Engineer: The target is the region 4 type 2 domain-containing RNA polymerase sigma factor 70 protein from Actinomycetes: MDEPLLLAEEHRQVLDALARLTPRQREVLVLRYWSELTEAQIAEALGVSRGTVKSTASRALVTLEKLLEAAR

The starting binder is a nanobody, numbered sequentially along its chain: EVQLVESGGGLVQPGGSLRLSCAASGYFLGVYEVGWYRQAPGKGREFVAAITLSINTKYADSVKGRFTISRDNSKNTVYLQMNSLRAEDTAVYYCAAQHLLNTDTTYWGQGTQVTVSS

Modelled complex:
Amino acid sequence: MDEPLLLAEEHRQVLDALARLTPRQREVLVLRYWSELTEAQIAEALGVSRGTVKSTASRALVTLEKLLEAAR
Amino acid sequence: EVQLVESGGGLVQPGGSLRLSCAASGYFLGVYEVGWYRQAPGKGREFVAAITLSINTKYADSVKGRFTISRDNSKNTVYLQMNSLRAEDTAVYYCAAQHLLNTDTTYWGQGTQVTVSS
């Protein structure tokens, strides 16, 4: 019998990895890549500088890459 | 240096299906945007589909509803499922990858031929 749930597995791995980020890191990535806001829009929404958004996103993506690679 | 290898192209009748694969070696693609582009003879290269973080997908209008892009991180591979193929889908299909933190560099595969004819 074939494995029935491959369609959700990649989503689950990404959601699990996002859950392991800090709340702010997760928030920035979700706003950037799901809501497709610009860095400036995220900065305004979160009440932080654009530089803070950029550095938070960079650290978040480095961590996310490690988590996803480890889960593979 | 990311090395991308496309496969799965071939000759198919109109209405048929093909599944293209883009496998990466040496580097994990988990935080890359990966896309498919195609180039028919005498035409420019055009966007087909892209996937970011396994869940954000984008499609050219000409392929919406017929093509589906997906990613399998365990195999470090991105797929393009092409259904209801038409003669105008005939092209060389290229995989392209760009790390989300390094948007100045795009890595390209060598391409795979898809031919749709009776």

What does the site look like?

Analyst: It is mostly helical. The binder's CDR1 lies against target E65, L68, E69 and R72, CDR2 against H11, Y33, W34, E36 and L64, and CDR3 against Y33, S58 and L61. Its framework reaches target E10. Every structure and outcome here is computed, and none is measured.

Engineer: The first trial is L to S at position 101, in CDR3. Does the variant hold the target as well as before?

Analyst: Yes, and better, by prediction, so it becomes the current lead. Leucine rests against target S58 and L61, while serine only grazes L61. Binder V31 gains contact with target L61 and L64, and binder S54 with target E10, so the smaller residue may let other loops settle in.

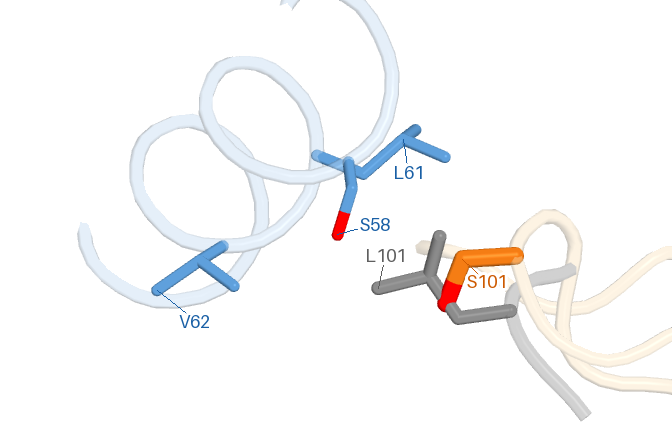
L to S at position 101 beside target S58, L61 and V62, with the old side chain gray, the new one orange and target residues blue. These views use one predicted model apiece and draw its polar contacts as dashes; the text counts only contacts that most of the models share.

Engineer: Should I expect I to L at position 55, in CDR2, to leave binding intact?

Analyst: Expect a change, much for the worse, with no reliable docking. Isoleucine nestles among target H11, V14, L15 and W34. Leucine is equally greasy but branches differently, so shape probably matters.

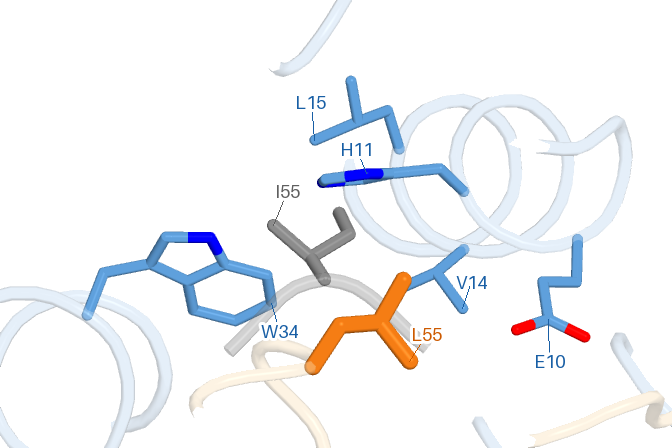
I to L at position 55, with target H11, V14, L15 and W34.

Engineer: If I introduce F to L at position 28, in CDR1, and S to Y at position 101, does binding go down?

Analyst: Yes, predicted binding drops sharply, and the binder's placement becomes uncertain. The pair removes a ring lying against target L68, E69 and R72 and adds bulk near L61. Either could be responsible.

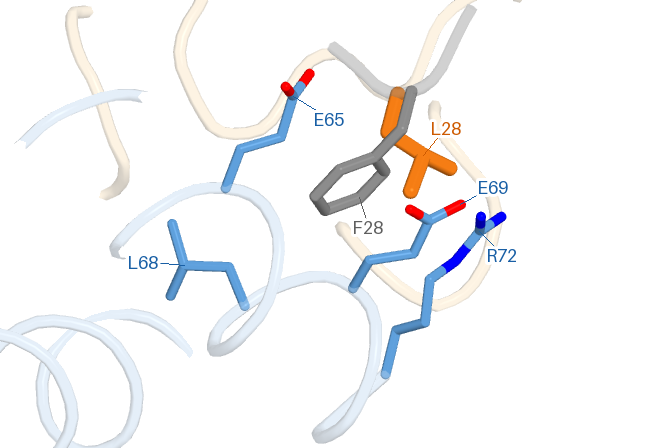
F to L at position 28, overlaid on the earlier pose, with target L68, E69 and R72.

Engineer: Give me a call on S to W at position 54, in CDR2, with S to R at position 101.

Analyst: Cut; predicted binding worsens. Tryptophan trades serine's contacts with target E10 and H11 for V14 and L68. Arginine hydrogen-bonds to target S58 and touches L61 and V62. Binder N73 and L100 lose backbone hydrogen bonds, though, suggesting that the added bulk shifts the fit.

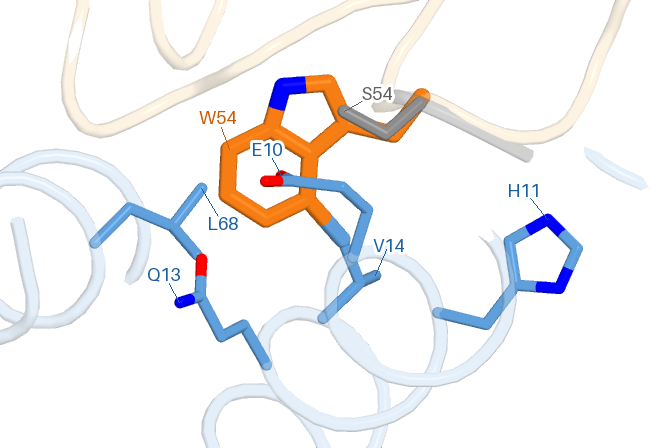
S to W at position 54, with target E10, H11, V14 and L68.

Engineer: Is F to Y at position 28, with L to I at position 100 in CDR3, a gain or a loss?

Analyst: Seemingly a large loss, with no dependable complex predicted. Leucine sits against target Y33 and L61, its backbone hydrogen-bonded to Y33. Altered branching there, or the new hydroxyl near target L68, could disturb the fit.

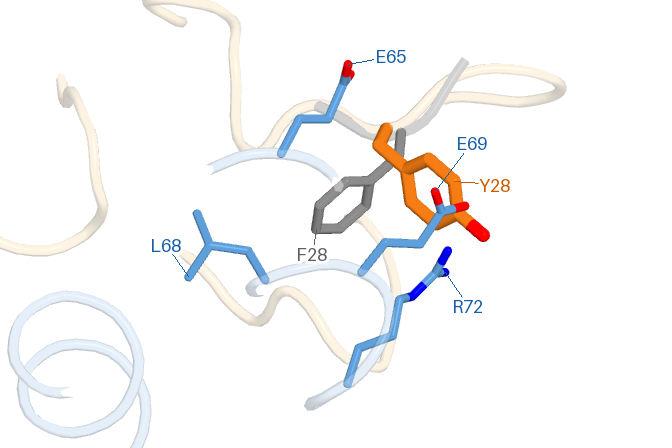
F to Y at position 28, overlaid on the earlier pose, with target L68, E69 and R72.

Engineer: Does F to W at position 28, with T to S at position 52 in CDR2, outperform the current lead?

Analyst: No, it is predicted to underperform badly and finds no settled position. Tryptophan enlarges the ring beside target L68, while serine removes a methyl from a residue touching target Y33. Their effects cannot be separated.

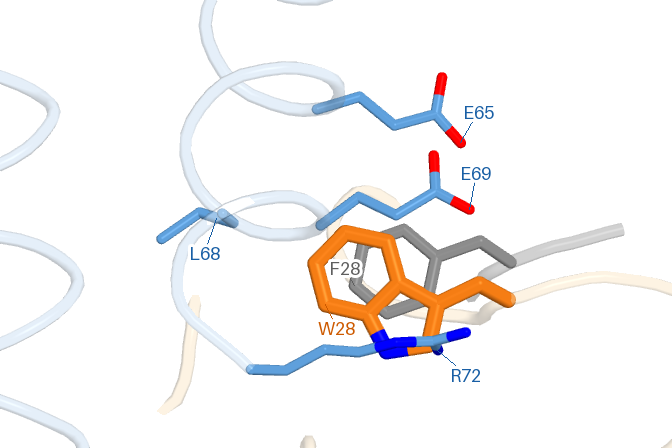
F to W at position 28, with target L68, E69 and R72.

Engineer: With I to P at position 55 and T to V at position 57, both in CDR2, does the binder hold on as well?

Analyst: Yes, and better, in the prediction; both enter the current lead. Proline keeps target H11 and W34 but gives up V14 and L15. Valine brushes target L7, where threonine has no lasting contact. Binder R19 gains a salt bridge to target E3, binder S54 hydrogen-bonds to target L7's backbone, and binder D72 no longer sits near target E10's like charge. Proline may stiffen the loop favorably, but neither substitution is isolated.

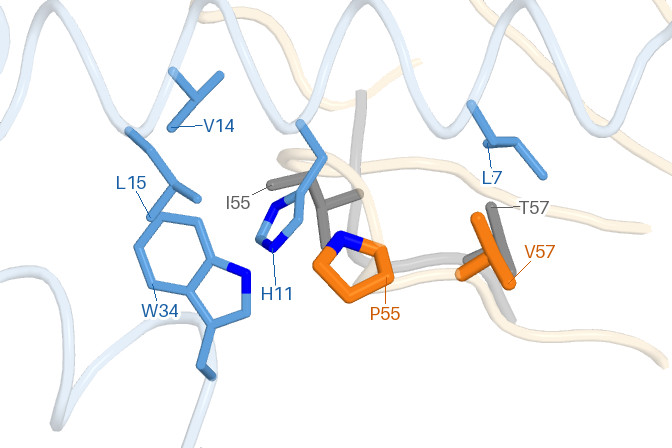
I to P at position 55 and T to V at position 57, with target L7, H11 and W34.

Engineer: Should V to I at position 31, in CDR1, with L to Y at position 53, in CDR2, change binding?

Analyst: Yes, it is expected to be far worse, without a trustworthy pose. Valine touches target L61, L64 and E65, and leucine touches W34. Both replacements are larger, so crowding is plausible.

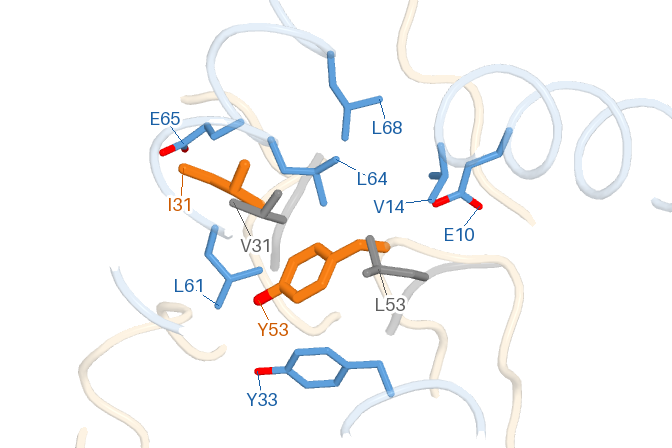
L to Y at position 53 and V to I at position 31, overlaid on the earlier pose, with target Y33, L61, L64 and E65.

Engineer: If I introduce F to Y at position 28 and V to Y at position 31, does binding fall?

Analyst: Yes, steeply, by prediction, and the docking is unresolved. Besides adding a hydroxyl near target L68, this puts a large ring where valine fits against target L61, L64 and E65, possibly overfilling that space.

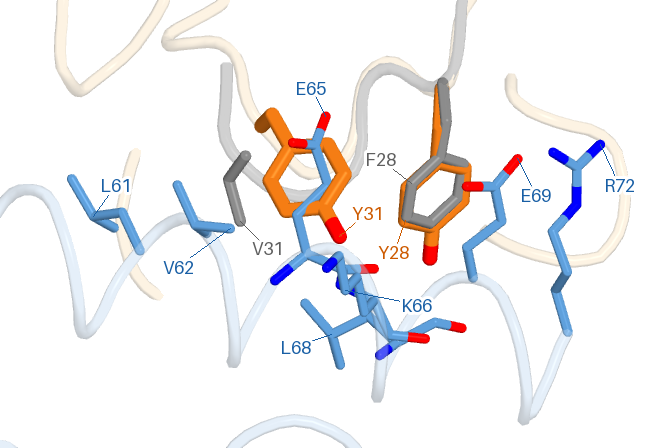
V to Y at position 31 and F to Y at position 28, overlaid on the earlier pose, with target L61, E65 and L68.

Engineer: Keep or cut N to D at position 56, in CDR2?

Analyst: Cut; modelled binding is much worse, with no convincing placement. Asparagine hydrogen-bonds to target Y33's backbone. Aspartate lacks the amide donor and brings negative charge near target E36, both likely costs.

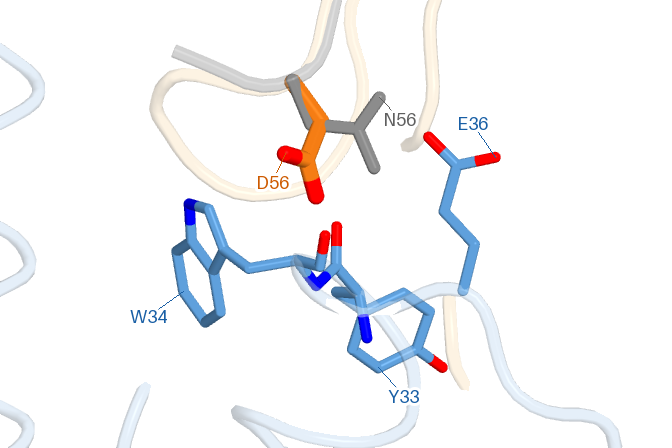
N to D at position 56, overlaid on the earlier pose, with target Y33, W34 and E36.

Engineer: Is Y to L at position 32, in CDR1, a gain or a loss?

Analyst: A heavy predicted loss, leaving the pose in doubt. Tyrosine only skims target E65, so the contacts don't explain it. The ring may support the binder's own loops.

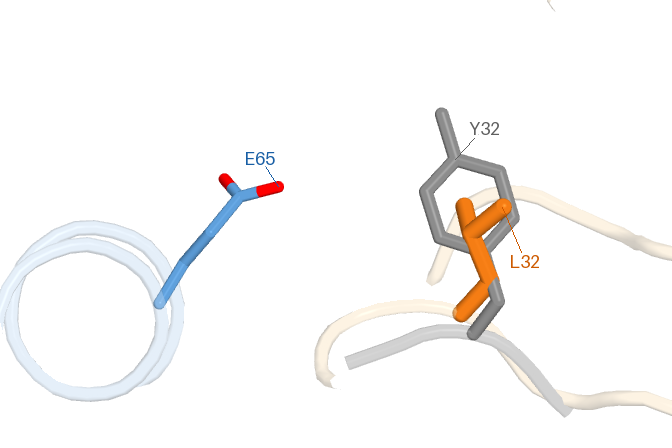
Y to L at position 32, overlaid on the earlier pose, with target E65.

Engineer: Does F to Y at position 28 with S to G at position 54 beat the current lead?

Analyst: No, it falls far short in the prediction. Tyrosine keeps target L68, E69 and R72. Glycine loses serine's contacts with target L7, E10 and H11 and only brushes Y33 and W34. Binder R19's salt bridge to target E3 also goes, suggesting that this side of the interface slips.

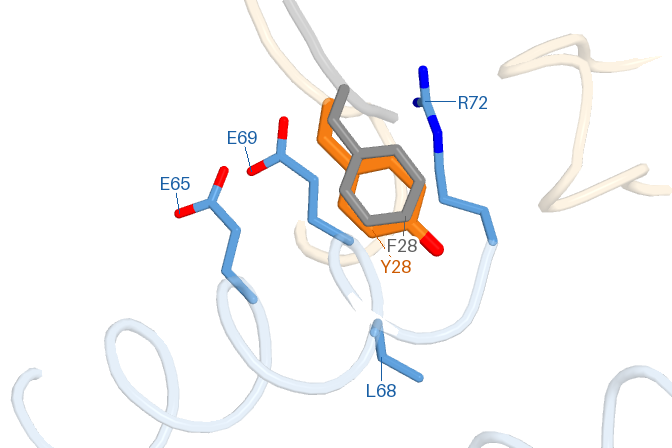
F to Y at position 28, with target L68, E69 and R72.

Engineer: With S to A at position 54 and S to N at position 101, is the hold as good?

Analyst: Yes, it is predicted to improve, and this becomes the current lead. Alanine makes fewer hydrogen bonds but stays against target L7, E10 and H11, its backbone bonded to E10. Where serine grazes target S58 and L61, asparagine contacts both and hydrogen-bonds to S58's side chain and backbone. Binder H99 gains a hydrogen bond to target E65, while binder L100 loses its own to Y33.

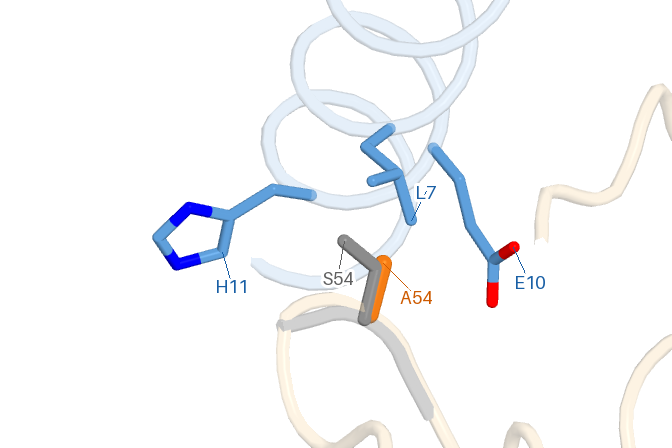
S to A at position 54, with target L7, E10 and H11.

Engineer: Should A to S at position 54, alone, leave binding intact?

Analyst: No, expect it to worsen. Serine regains a hydrogen bond to target L7's backbone but loses the close fit against L7 and the backbone bond to E10. This isolates a preference for alanine, perhaps because a methyl is easier to bury than a hydroxyl.

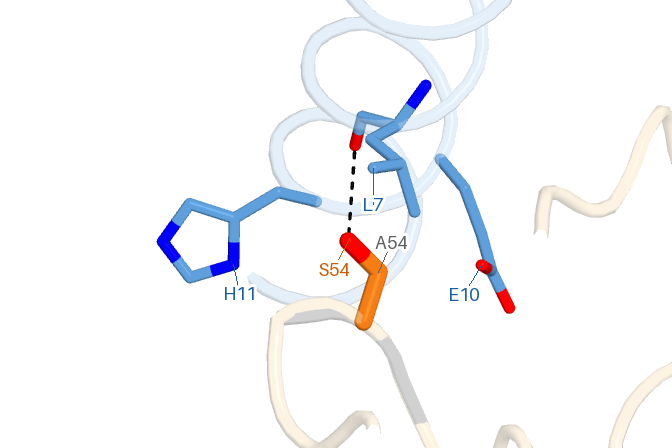
A to S at position 54, with target L7, E10 and H11.

Engineer: If I introduce G to Q at position 30, in CDR1, and A to N at position 54, does binding go down?

Analyst: Yes, predicted binding plunges. Glutamine leans on target L68, which glycine scarcely reaches. Asparagine leaves target L7, E10 and H11 for a hydrogen bond to Y33's backbone, and the salt bridge to target E3 disappears. The new contacts seem to come with a displaced binder.

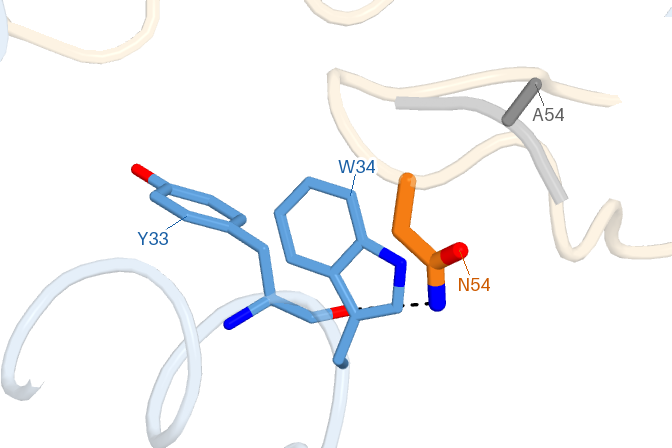
A to N at position 54, with the old binder overlaid on the new pose, beside target Y33 and W34.

Engineer: What is your call on V to I at position 31 with T to V at position 52?

Analyst: Keep; computed binding improves, making this the current lead. Position 31 still touches target L64 and E65, and position 52 still touches Y33, while binder L53 loses target L64. The contacts don't explain the gain, though greasier side chains may suit these surfaces. Isoleucine's tolerance here casts suspicion on Y53 in the earlier pairing.

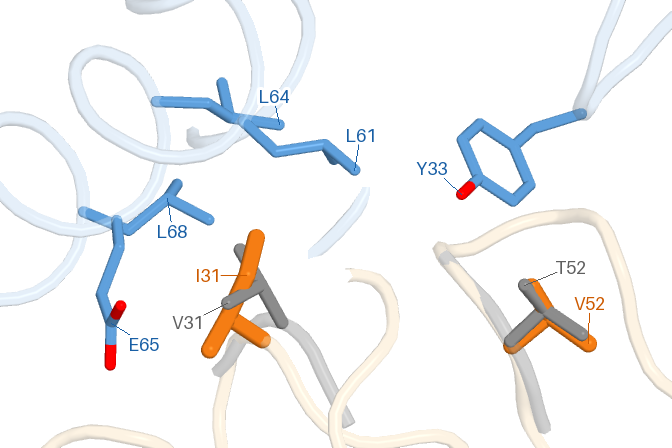
V to I at position 31 and T to V at position 52, with target Y33, L64 and E65.

Engineer: Is V to A at position 57 with L to I at position 100 a gain or a loss?

Analyst: Seemingly a large loss, as modelled. Alanine gives up valine's light touch on target L7, while isoleucine keeps Y33 and L61. Binder P55 loses target W34, and binder N101 loses a hydrogen bond to target S58, so both substitutions may disturb their neighbors.

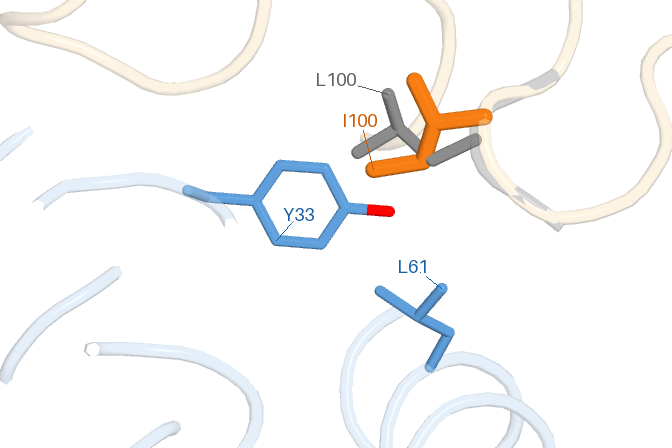
L to I at position 100, with target Y33 and L61.

Engineer: Does L to Y at position 53, with H to T at position 99 in CDR3, outperform the current lead?

Analyst: No, it is predicted to do far worse, with no credible docking. Tyrosine may crowd target Y33 and W34, where leucine fits, and threonine may be too short for histidine's hydrogen bond to target E65.

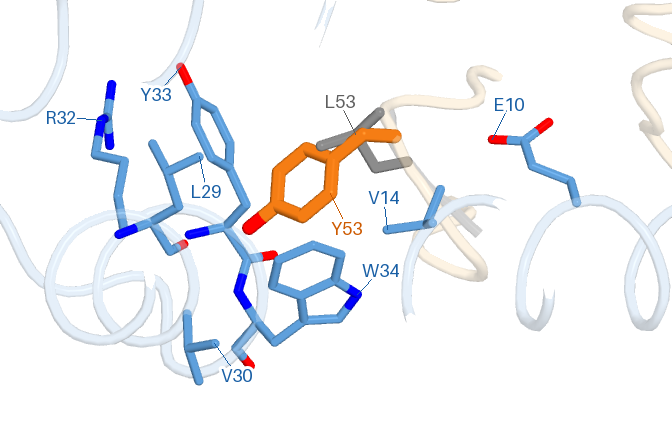
L to Y at position 53, overlaid on the earlier pose, with target Y33 and W34.

Engineer: Which design is best overall?

Analyst: The one carrying I31, V52, A54, P55, V57 and N101, predicted to bind far better than the start, with a confidently modelled interface: EVQLVESGGGLVQPGGSLRLSCAASGYFLGIYEVGWYRQAPGKGREFVAAIVLAPNVKYADSVKGRFTISRDNSKNTVYLQMNSLRAEDTAVYYCAAQHLNNTDTTYWGQGTQVTVSS

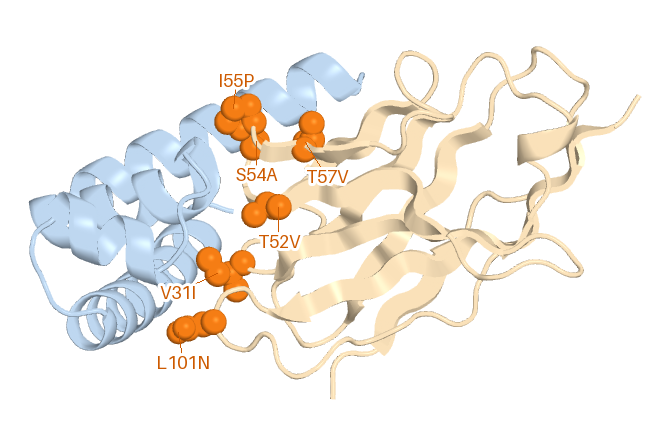
The final complex, with the target pale blue, the binder pale orange and side chains that differ from the start as orange spheres.

Engineer: What does this target want from a binder?

Analyst: The predictions favor compact nonpolar side chains on its helices: binder I31 against target L64, V52 and L53 against Y33, P55 against H11 and W34, and L100 against Y33 and L61. Position 54 does best as alanine beside target L7, E10 and H11. Binder F28 covers target L68, E69 and R72, and every variant replacing it fares worse, though each carries another substitution.

Neutral polar groups supply hydrogen bonds, from binder N56 to target Y33's backbone, H99 to target E65, and N101 to target S58. The framework contributes too, with binder R19 and R71 forming salt bridges to target E3 and E10.

The predictions argue against aspartate at binder position 56, leucine at 32 or 55, and serine at 54. Paired substitutions also caution, less firmly, against large rings at 31, 53 and 54, glycine or asparagine at 54, and isoleucine at 100.